Student: The target is the molybdenum cofactor biosynthesis protein MoaB from Methanobrevibacter.

Target sequence: MKSETTEKHKKLSSTDITCGVITLSDSITTNEDDLSGQYLADETSKRYTLKSKIIIPDDREALIKTIKEMVDEDIDVILTTGGTGLDSRDITVETVEELFDKKIEGFGEIFRHQSFLEIGSGALISRATAGVYKKTVIFSMPGSPNAVKTASNIIIDEFPHLVFHAKK

Starting minibinder: MTEEELKEAIEKFKRKAIMRLQNFDYHYGQVIKLLKSGDLSEESKKKLIQAIIEMIKQLIKLIKNIIDFIKAIK

Computed backbone of the complex, before any changes:
């Protein structure tokens, strides 16, 4: 009879939202070893459609091309883990921010706030960023299992709202 | 076809093929995980079927990438 609440729930938890996961690591080459990428894949597939899960080296060109392939496959949300530190091989934050049409400043701020509550001043180097590239929402986070858990808790329920606005 | 055009075609094919194979491996891992769990619920069976379908989709996409590569170098 009254279907408005059901329709709203469907939109908020719609399996039509498609996701991709990118792990950046020079050392991890198999899904069995990719604890953080697997965690993100498992969490996203609970509510959304996980379309692509890719492991690439810490490489700027590899990351750009992988993101573009996922965008060409109509992936709505991309999650990247790894490559966010201060090492010369850590290129994720700079690379994705060059792609963004619009930056989602709040993600990095909330992520570092939660990280500070968990690890104190160690959060100074907790680099995380988010933005919109074309019609795709991208979240980039550190590679540790704790970091992906923290990021997931912040963002997983927000995908429908963010994707709706990215597509406008 | 120039040497640069051929290198670009090869690199494009390698990138797409690696992507299809990694996606296949992920879904294969999900199939193995579900089979080892012994969970016979309808929910678990739906997940198993969906993972198998996704494996097939990746193979179809790989075949398309191979065909596109052959066309590009002819």
């Amino acid at each position: 009879m009254k279907s408005e609440t059901t329709e709203k729930h469907k939109k908020l938890s719609s399996t039509d939202i498609t996701c991709g996961v990118i792990t950046l690591s020079d050392s991890i080459t198999t899904n069995e070893d990719d604890l953080s990428g697997q965690y993100l894949a498992d969490e996203t597939s609970k509510r959304y459609t996980l379309k692509s899960k890719i492991i690439i080296p810490d490489d700027r060109e590899a990351l750009i091309k992988t993101i573009k392939e996922m965008v060409d496959e109509d992936i709505d949300v991309i999650l990247t883990t790894g490559g966010t530190g201060l090492d010369s091989r850590d290129i994720t934050v700079e690379t994705v921010e060059e792609l963004f049409d619009k930056k989602i400043e709040g993600f990095g701020e909330i992520f570092r706030h939660q990280s500070f509550l968990e690890i104190g001043s160690g959060a100074l180097i907790s680099r995380a960023t988010a933005g919109v590239y074309k019609k795709t929402v991208i979240f980039s986070m550190p590679g540790s299992p704790n970091a992906v858990k923290t990021a997931s808790n912040i963002i997983i329920d927000e995908f429908p709202h963010l994707v709706f606005h990215a597509k406008k | 076809m120039t040497e640069e055009e051929l290198k670009e075609a090869i690199e494009k094919f390698k990138r797409k093929a690696i992507m299809r194979l990694q996606n296949f491996d992920y879904h294969y891992g999900q199939v193995i995980k579900l089979l080892k769990s012994g969970d016979l619920s309808e929910e678990s069976k739906k997940k198993l079927i969906q993972a198998i379908i996704e494996m097939i989709k990746q193979l179809i996409k790989l075949i398309k990438n191979i065909i596109d590569f052959i066309k590009a170098i002819k």

Tutor: All structures and binding effects here are inferred by computation rather than measured.

Student: In the first round, what is the expected outcome of changing the binder's D to G at position 25 and Y to E at position 26?

Tutor: Probably greatly diminished binding, so the starting design remains the incumbent. On the binder's first helix, D25 hydrogen-bonds to target N31, while Y26 rests against target A41, L50 and K53. The variant cannot be placed reliably. Glycine may loosen the helix and glutamate may fit the ring's site poorly, but this round cannot separate them.

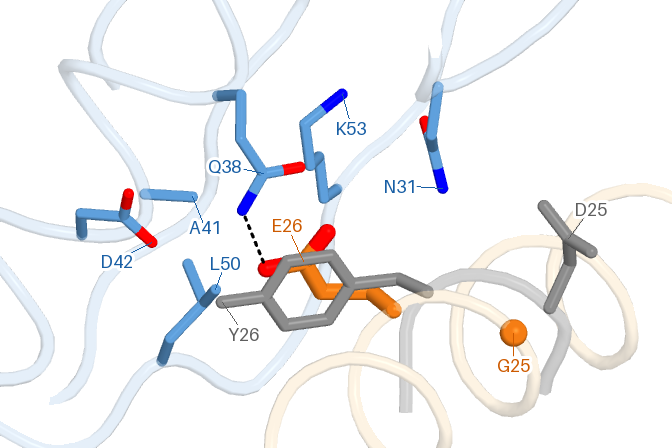
D to G at position 25 and Y to E at position 26, with old side chains gray, new ones orange and target residues, including N31, A41, L50 and K53, blue. These views use one predicted model apiece and draw its polar contacts as dashes; only those that persist from model to model count as bonds in the text.

Student: Can you tell me whether M to F at position 19 improves affinity?

Tutor: Yes, predicted affinity improves greatly, and this becomes the incumbent. M19, on the first helix, touches target I54 and E69. F19 keeps both and reaches target M70, while binder K61 settles against target E73. The larger, stiffer ring probably fills this partly hydrophobic patch better.

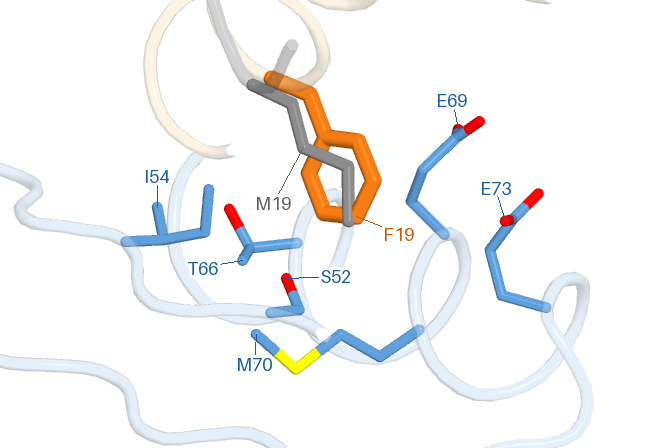
M to F at position 19, with target I54, E69 and M70.

Student: Does Y to T at position 26 give better affinity than the incumbent has?

Tutor: No, much poorer predicted affinity. Threonine keeps target K53 but loses A41 and L50, apparently too short to span the surface the ring covers. A salt bridge from binder K33 to target D42 appears but does not compensate.

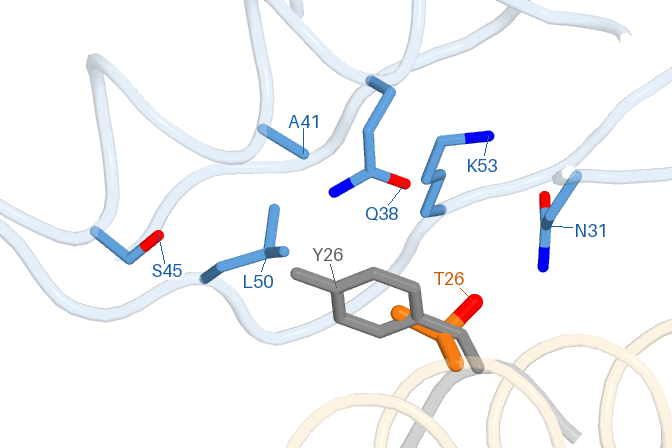
Y to T at position 26, with target A41, L50 and K53.

Student: Gain, loss or no change from R to G at position 20 with Q to F at position 30?

Tutor: A predicted loss. R20, on the first helix, forms salt bridges with target E69 and E73, which glycine cannot replace. Q30 only grazes target Q38, and F30 finds no lasting partner. The missing bridges are a plausible cause, though neither mutation is tested alone.

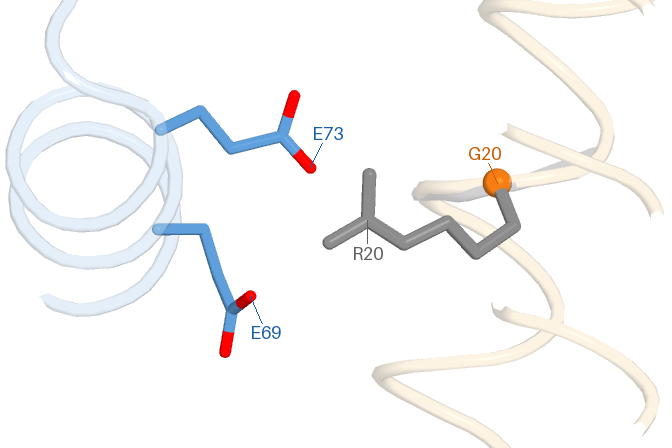
R to G at position 20, with target E69 and E73.

Student: True or false: F to Y at position 19 with E to D at position 54 weakens binding.

Tutor: True, it is predicted to weaken. Y19 keeps the ring's contacts, touches target T66 and hydrogen-bonds to target S52 and E73. On the binder's second helix, D54 loses a faint contact with target K51, and K61 stops packing against target E73. The contacts don't clearly explain the loss, although stripping water from a hydroxyl can cost more than its new bonds repay.

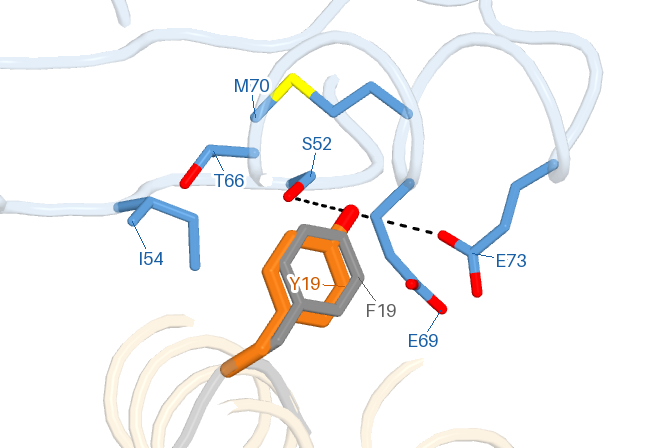
F to Y at position 19, with target S52, I54, M70 and E73.

Student: What should I expect from Q to E at position 30?

Tutor: Probably unchanged binding, so Q30 stays. It only brushes target Q38, while E30 sits near target D42. Those like charges seem to cost little, perhaps because water screens them.

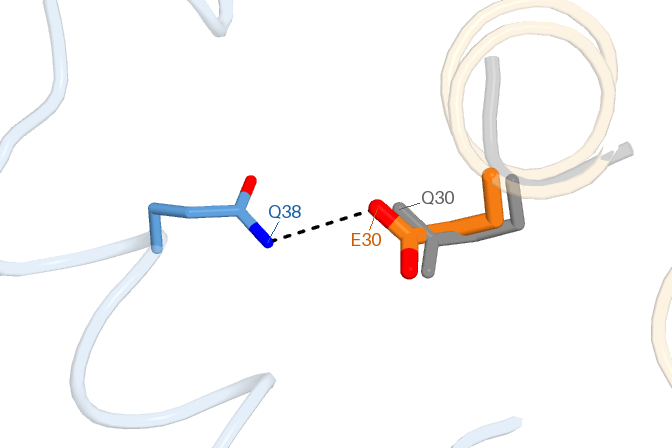
Q to E at position 30, with target Q38.

Student: Does affinity improve with R to M at position 20 and K to E at position 61?

Tutor: No, predicted affinity drops. Methionine gives up the salt bridges to target E69 and E73. On the second helix, E61 replaces lysine's bridge to E73 with a nearby like charge. Both mutations remove positive charge facing an acidic patch, so either could contribute.

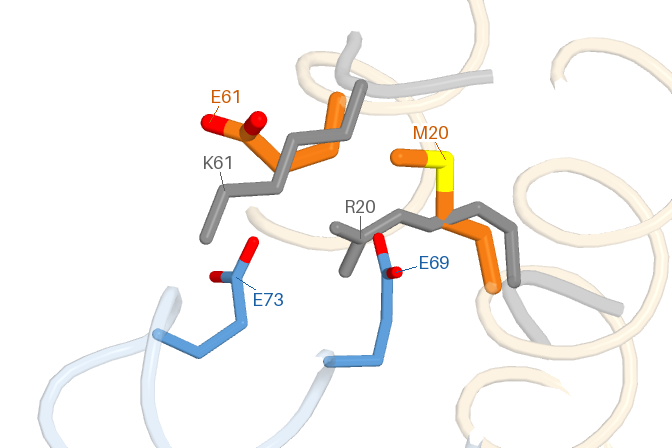
R to M at position 20 and K to E at position 61, with target E69 and E73.

Student: Does Q to I at position 22 beat the incumbent's affinity?

Tutor: No, computed affinity is far poorer. Both side chains touch target I54 from the first helix, but only glutamine can hydrogen-bond to the backbone of target I55. Binder N23 also loses its bond to the target K53 backbone, and binder Y26 leaves target A41. Q22 may therefore help align the helix along this strand.

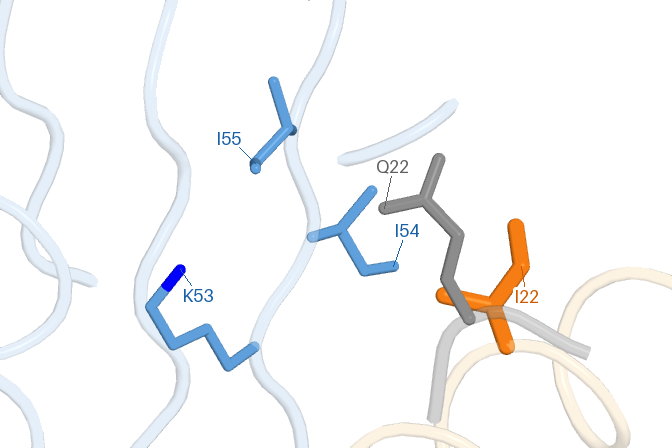
Q to I at position 22, with target K53, I54 and I55.

Student: Gain, loss or no change from Y to E at position 26 alone?

Tutor: A large predicted loss. Tyrosine's packing against target A41, L50 and K53 gives way to no dependable binding arrangement. A short, charged side chain probably suits this largely nonpolar contact badly, even with binder D25 intact.

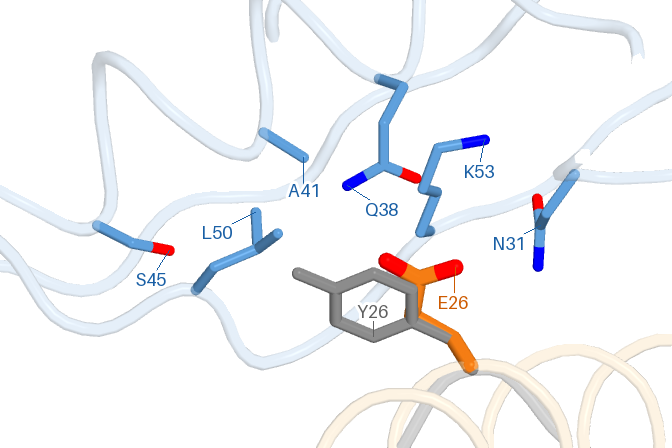
Y to E at position 26, overlaid on the earlier design's pose, with target A41, L50 and K53.

Student: True or false: N to A at position 23 with Y to T at position 26 makes a weaker binder.

Tutor: True, much weaker in the prediction, and its placement is uncertain. N23, on the first helix, hydrogen-bonds to target S52 and the K53 backbone, which alanine's side chain cannot do. However, T26 is already costly alone, so alanine's share is unknown.

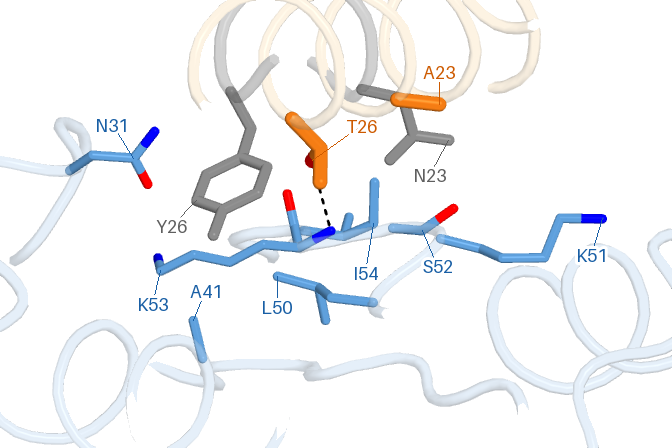
N to A at position 23 and Y to T at position 26, with target L50, S52 and K53.

Student: What is the expected outcome of K to Y at position 16?

Tutor: Probably sharply diminished binding. K16, on the first helix, forms a salt bridge with target E69. Tyrosine still lies against that glutamate but carries no charge, which suggests that charge pairing matters more here than contact alone.

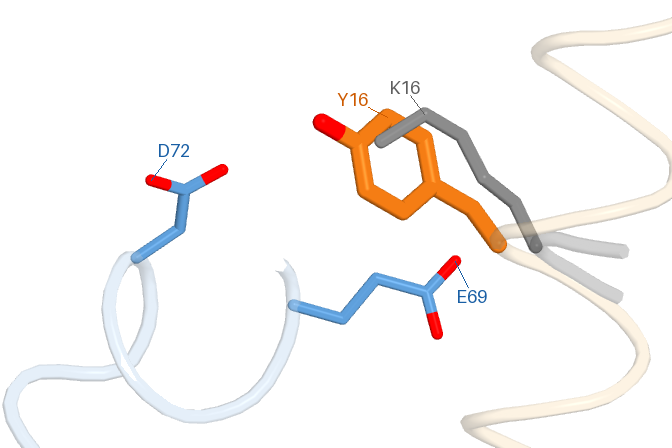
K to Y at position 16, with target E69 and D72.

Student: Can you say whether R to P at position 20 improves affinity?

Tutor: No, modelled affinity drops steeply. The bridges to target E69 and E73 vanish, along with binder K16's bridge to E69 and binder K61's packing against E73. Binder E54 now touches target K51, but binder K57 brings a like charge near it. Besides removing a charge, proline may distort the helix.

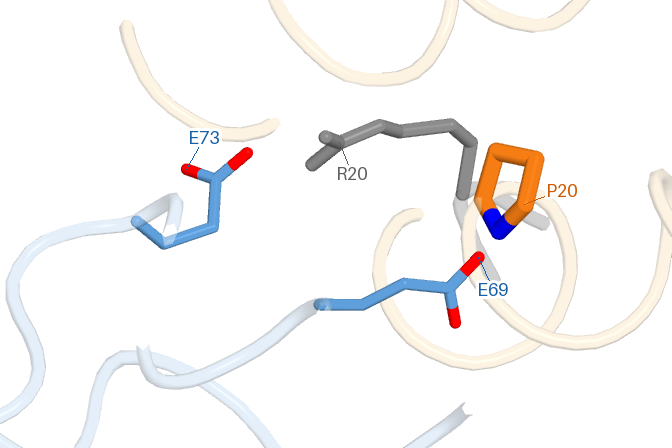
R to P at position 20, with target E69 and E73.

Student: Does R to F at position 15 with K to S at position 74 give better affinity than the incumbent has?

Tutor: Yes, better predicted affinity, and both mutations carry forward. R15, on the first helix, lies against target K65, positive beside positive. F15 keeps that packing without the repulsion and adds target T66 and E69. Position 74, at the binder's tail, has no steady partner before or after. F15 is thus the likelier contributor, though it is not tested separately.

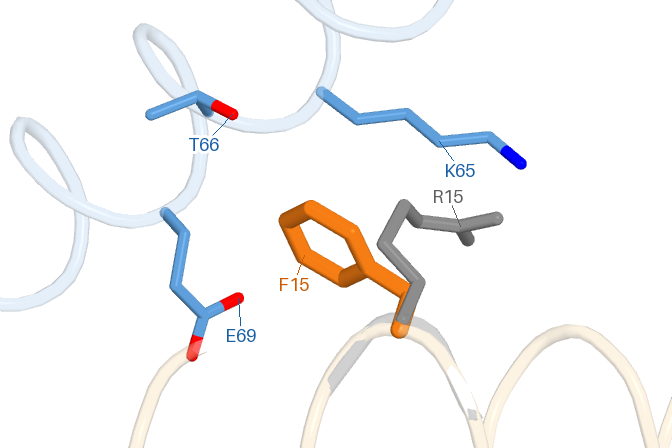
R to F at position 15, with target K65, T66 and E69.

Student: Gain, loss or no change from N to V at position 65?

Tutor: No real change is predicted, so the binder keeps N65. Neither side chain engages the target consistently from this spot on the second helix.

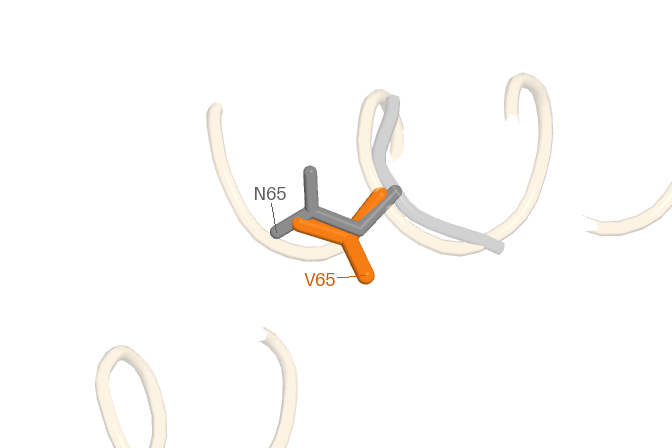
N to V at position 65, with no target residue near enough to draw.

Student: True or false: N to S at position 23 with Y to T at position 26 weakens binding.

Tutor: True, it is expected to weaken. S23 keeps the hydrogen bond to target S52 but loses the packing there and the bond to the target K53 backbone. T26 takes up a bond to that backbone and touches target L50, S52 and K53, but not A41. Binder K16 gains packing with target E69, and binder D25 bonds to target N31. These additions apparently fall short of replacing what is lost.

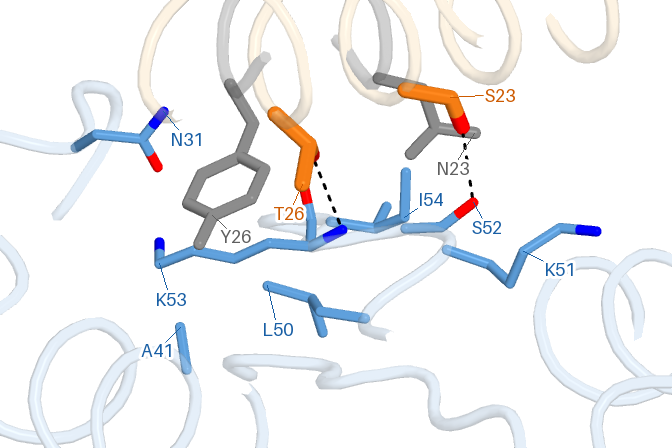
N to S at position 23 and Y to T at position 26, with target A41, L50, S52 and K53.

Student: What is expected from Y to T at position 26 alone, on this incumbent?

Tutor: Probably greatly diminished binding again. T26 retains only target K53, and binder F19 loses a contact it now has with target T66. New hydrogen bonds from binder D25 and Q30 to target N31 and S45, respectively, seem a poor exchange for the ring.

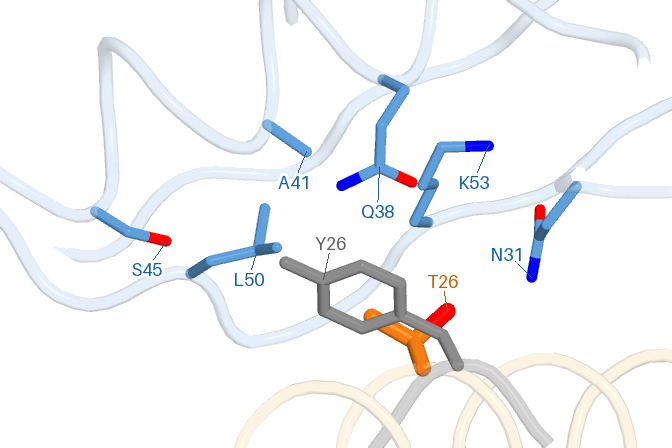
Y to T at position 26, with target N31, A41, S45, L50 and K53.

Student: Does affinity improve with N to S at position 23 and E to W at position 54?

Tutor: No, predicted affinity falls a long way. S23 merely skims the target from K51 to I54, without asparagine's hydrogen bonds. W54 leans on target T49 and K51, while binder H27 and K61 lose their packing against target K51 and E73, respectively. Binder F19 gains target S52 and binder D25 bonds to target N31, without making up the difference. Either mutation could be responsible.

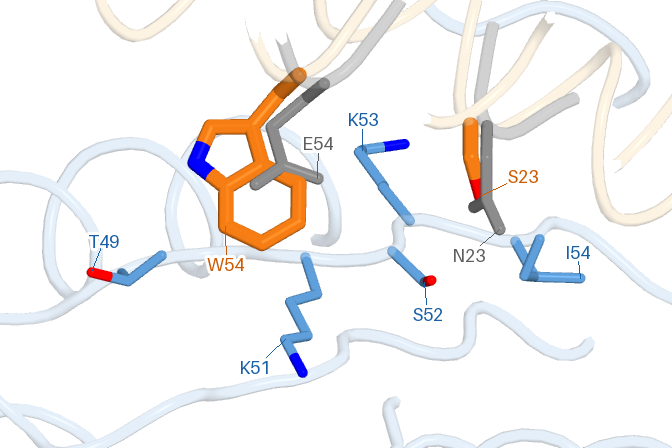
N to S at position 23 and E to W at position 54, with target T49, K51, S52 and K53.

Student: Does L to I at position 34 give better affinity than the incumbent has?

Tutor: No, about equal predicted affinity, so L34 stays. Neither side chain at this first-helix position makes lasting contact with the target.

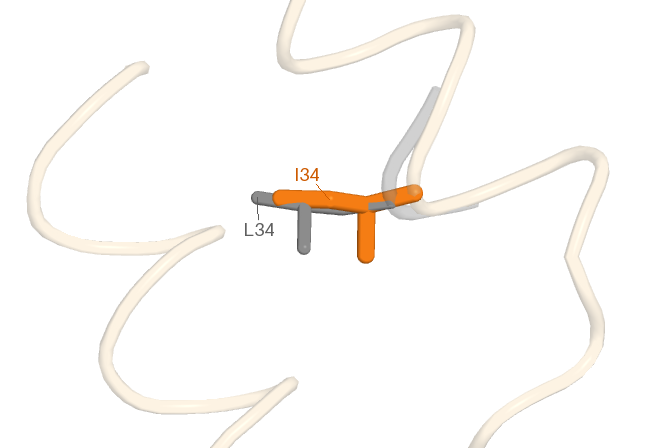
L to I at position 34, with no target residue close enough to show.

Student: Which design comes out best overall?

Tutor: The one carrying M to F at position 19, R to F at position 15 and K to S at position 74. It is predicted to bind far better than the start, with a confidently modelled interface.

Final sequence: MTEEELKEAIEKFKFKAIFRLQNFDYHYGQVIKLLKSGDLSEESKKKLIQAIIEMIKQLIKLIKNIIDFIKAIS

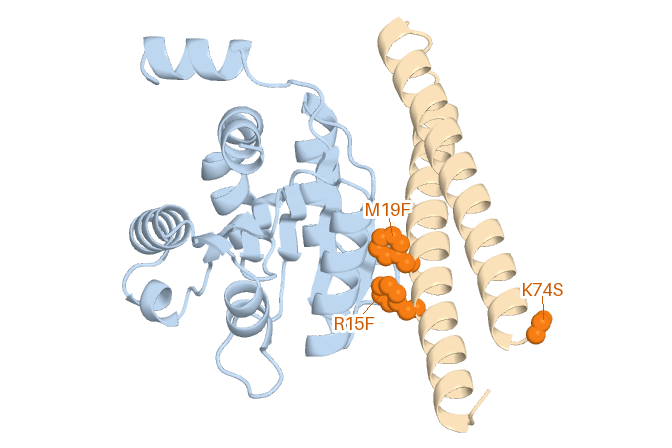
The final complex, with the target pale blue, the binder pale orange and side chains that differ from the start as orange spheres.

Student: What does this target want from a binder?

Tutor: The predictions favor a first helix that combines aromatic packing, hydrogen bonds and positive charge. Binder F19 covers target I54, T66, E69 and M70, and binder Y26 spans target A41, L50 and K53. F15 probably helps beside target K65. The amides of binder Q22 and N23 bond to the target strand's backbone, with H27 bonding to that of target K51. Binder K16, R20 and, from the second helix, K61 pair with the acidic patch formed by target E69 and E73. The evidence for F15, N23 and K61 comes only from paired mutations, and H27 is never varied.

The predictions argue against threonine or glutamate at position 26, isoleucine at 22, proline at 20, and giving up the positive charges facing that patch. Extra hydrogen bonds alone do not assure a predicted gain, and the mutations tried alone at positions 30, 34 and 65 make little difference.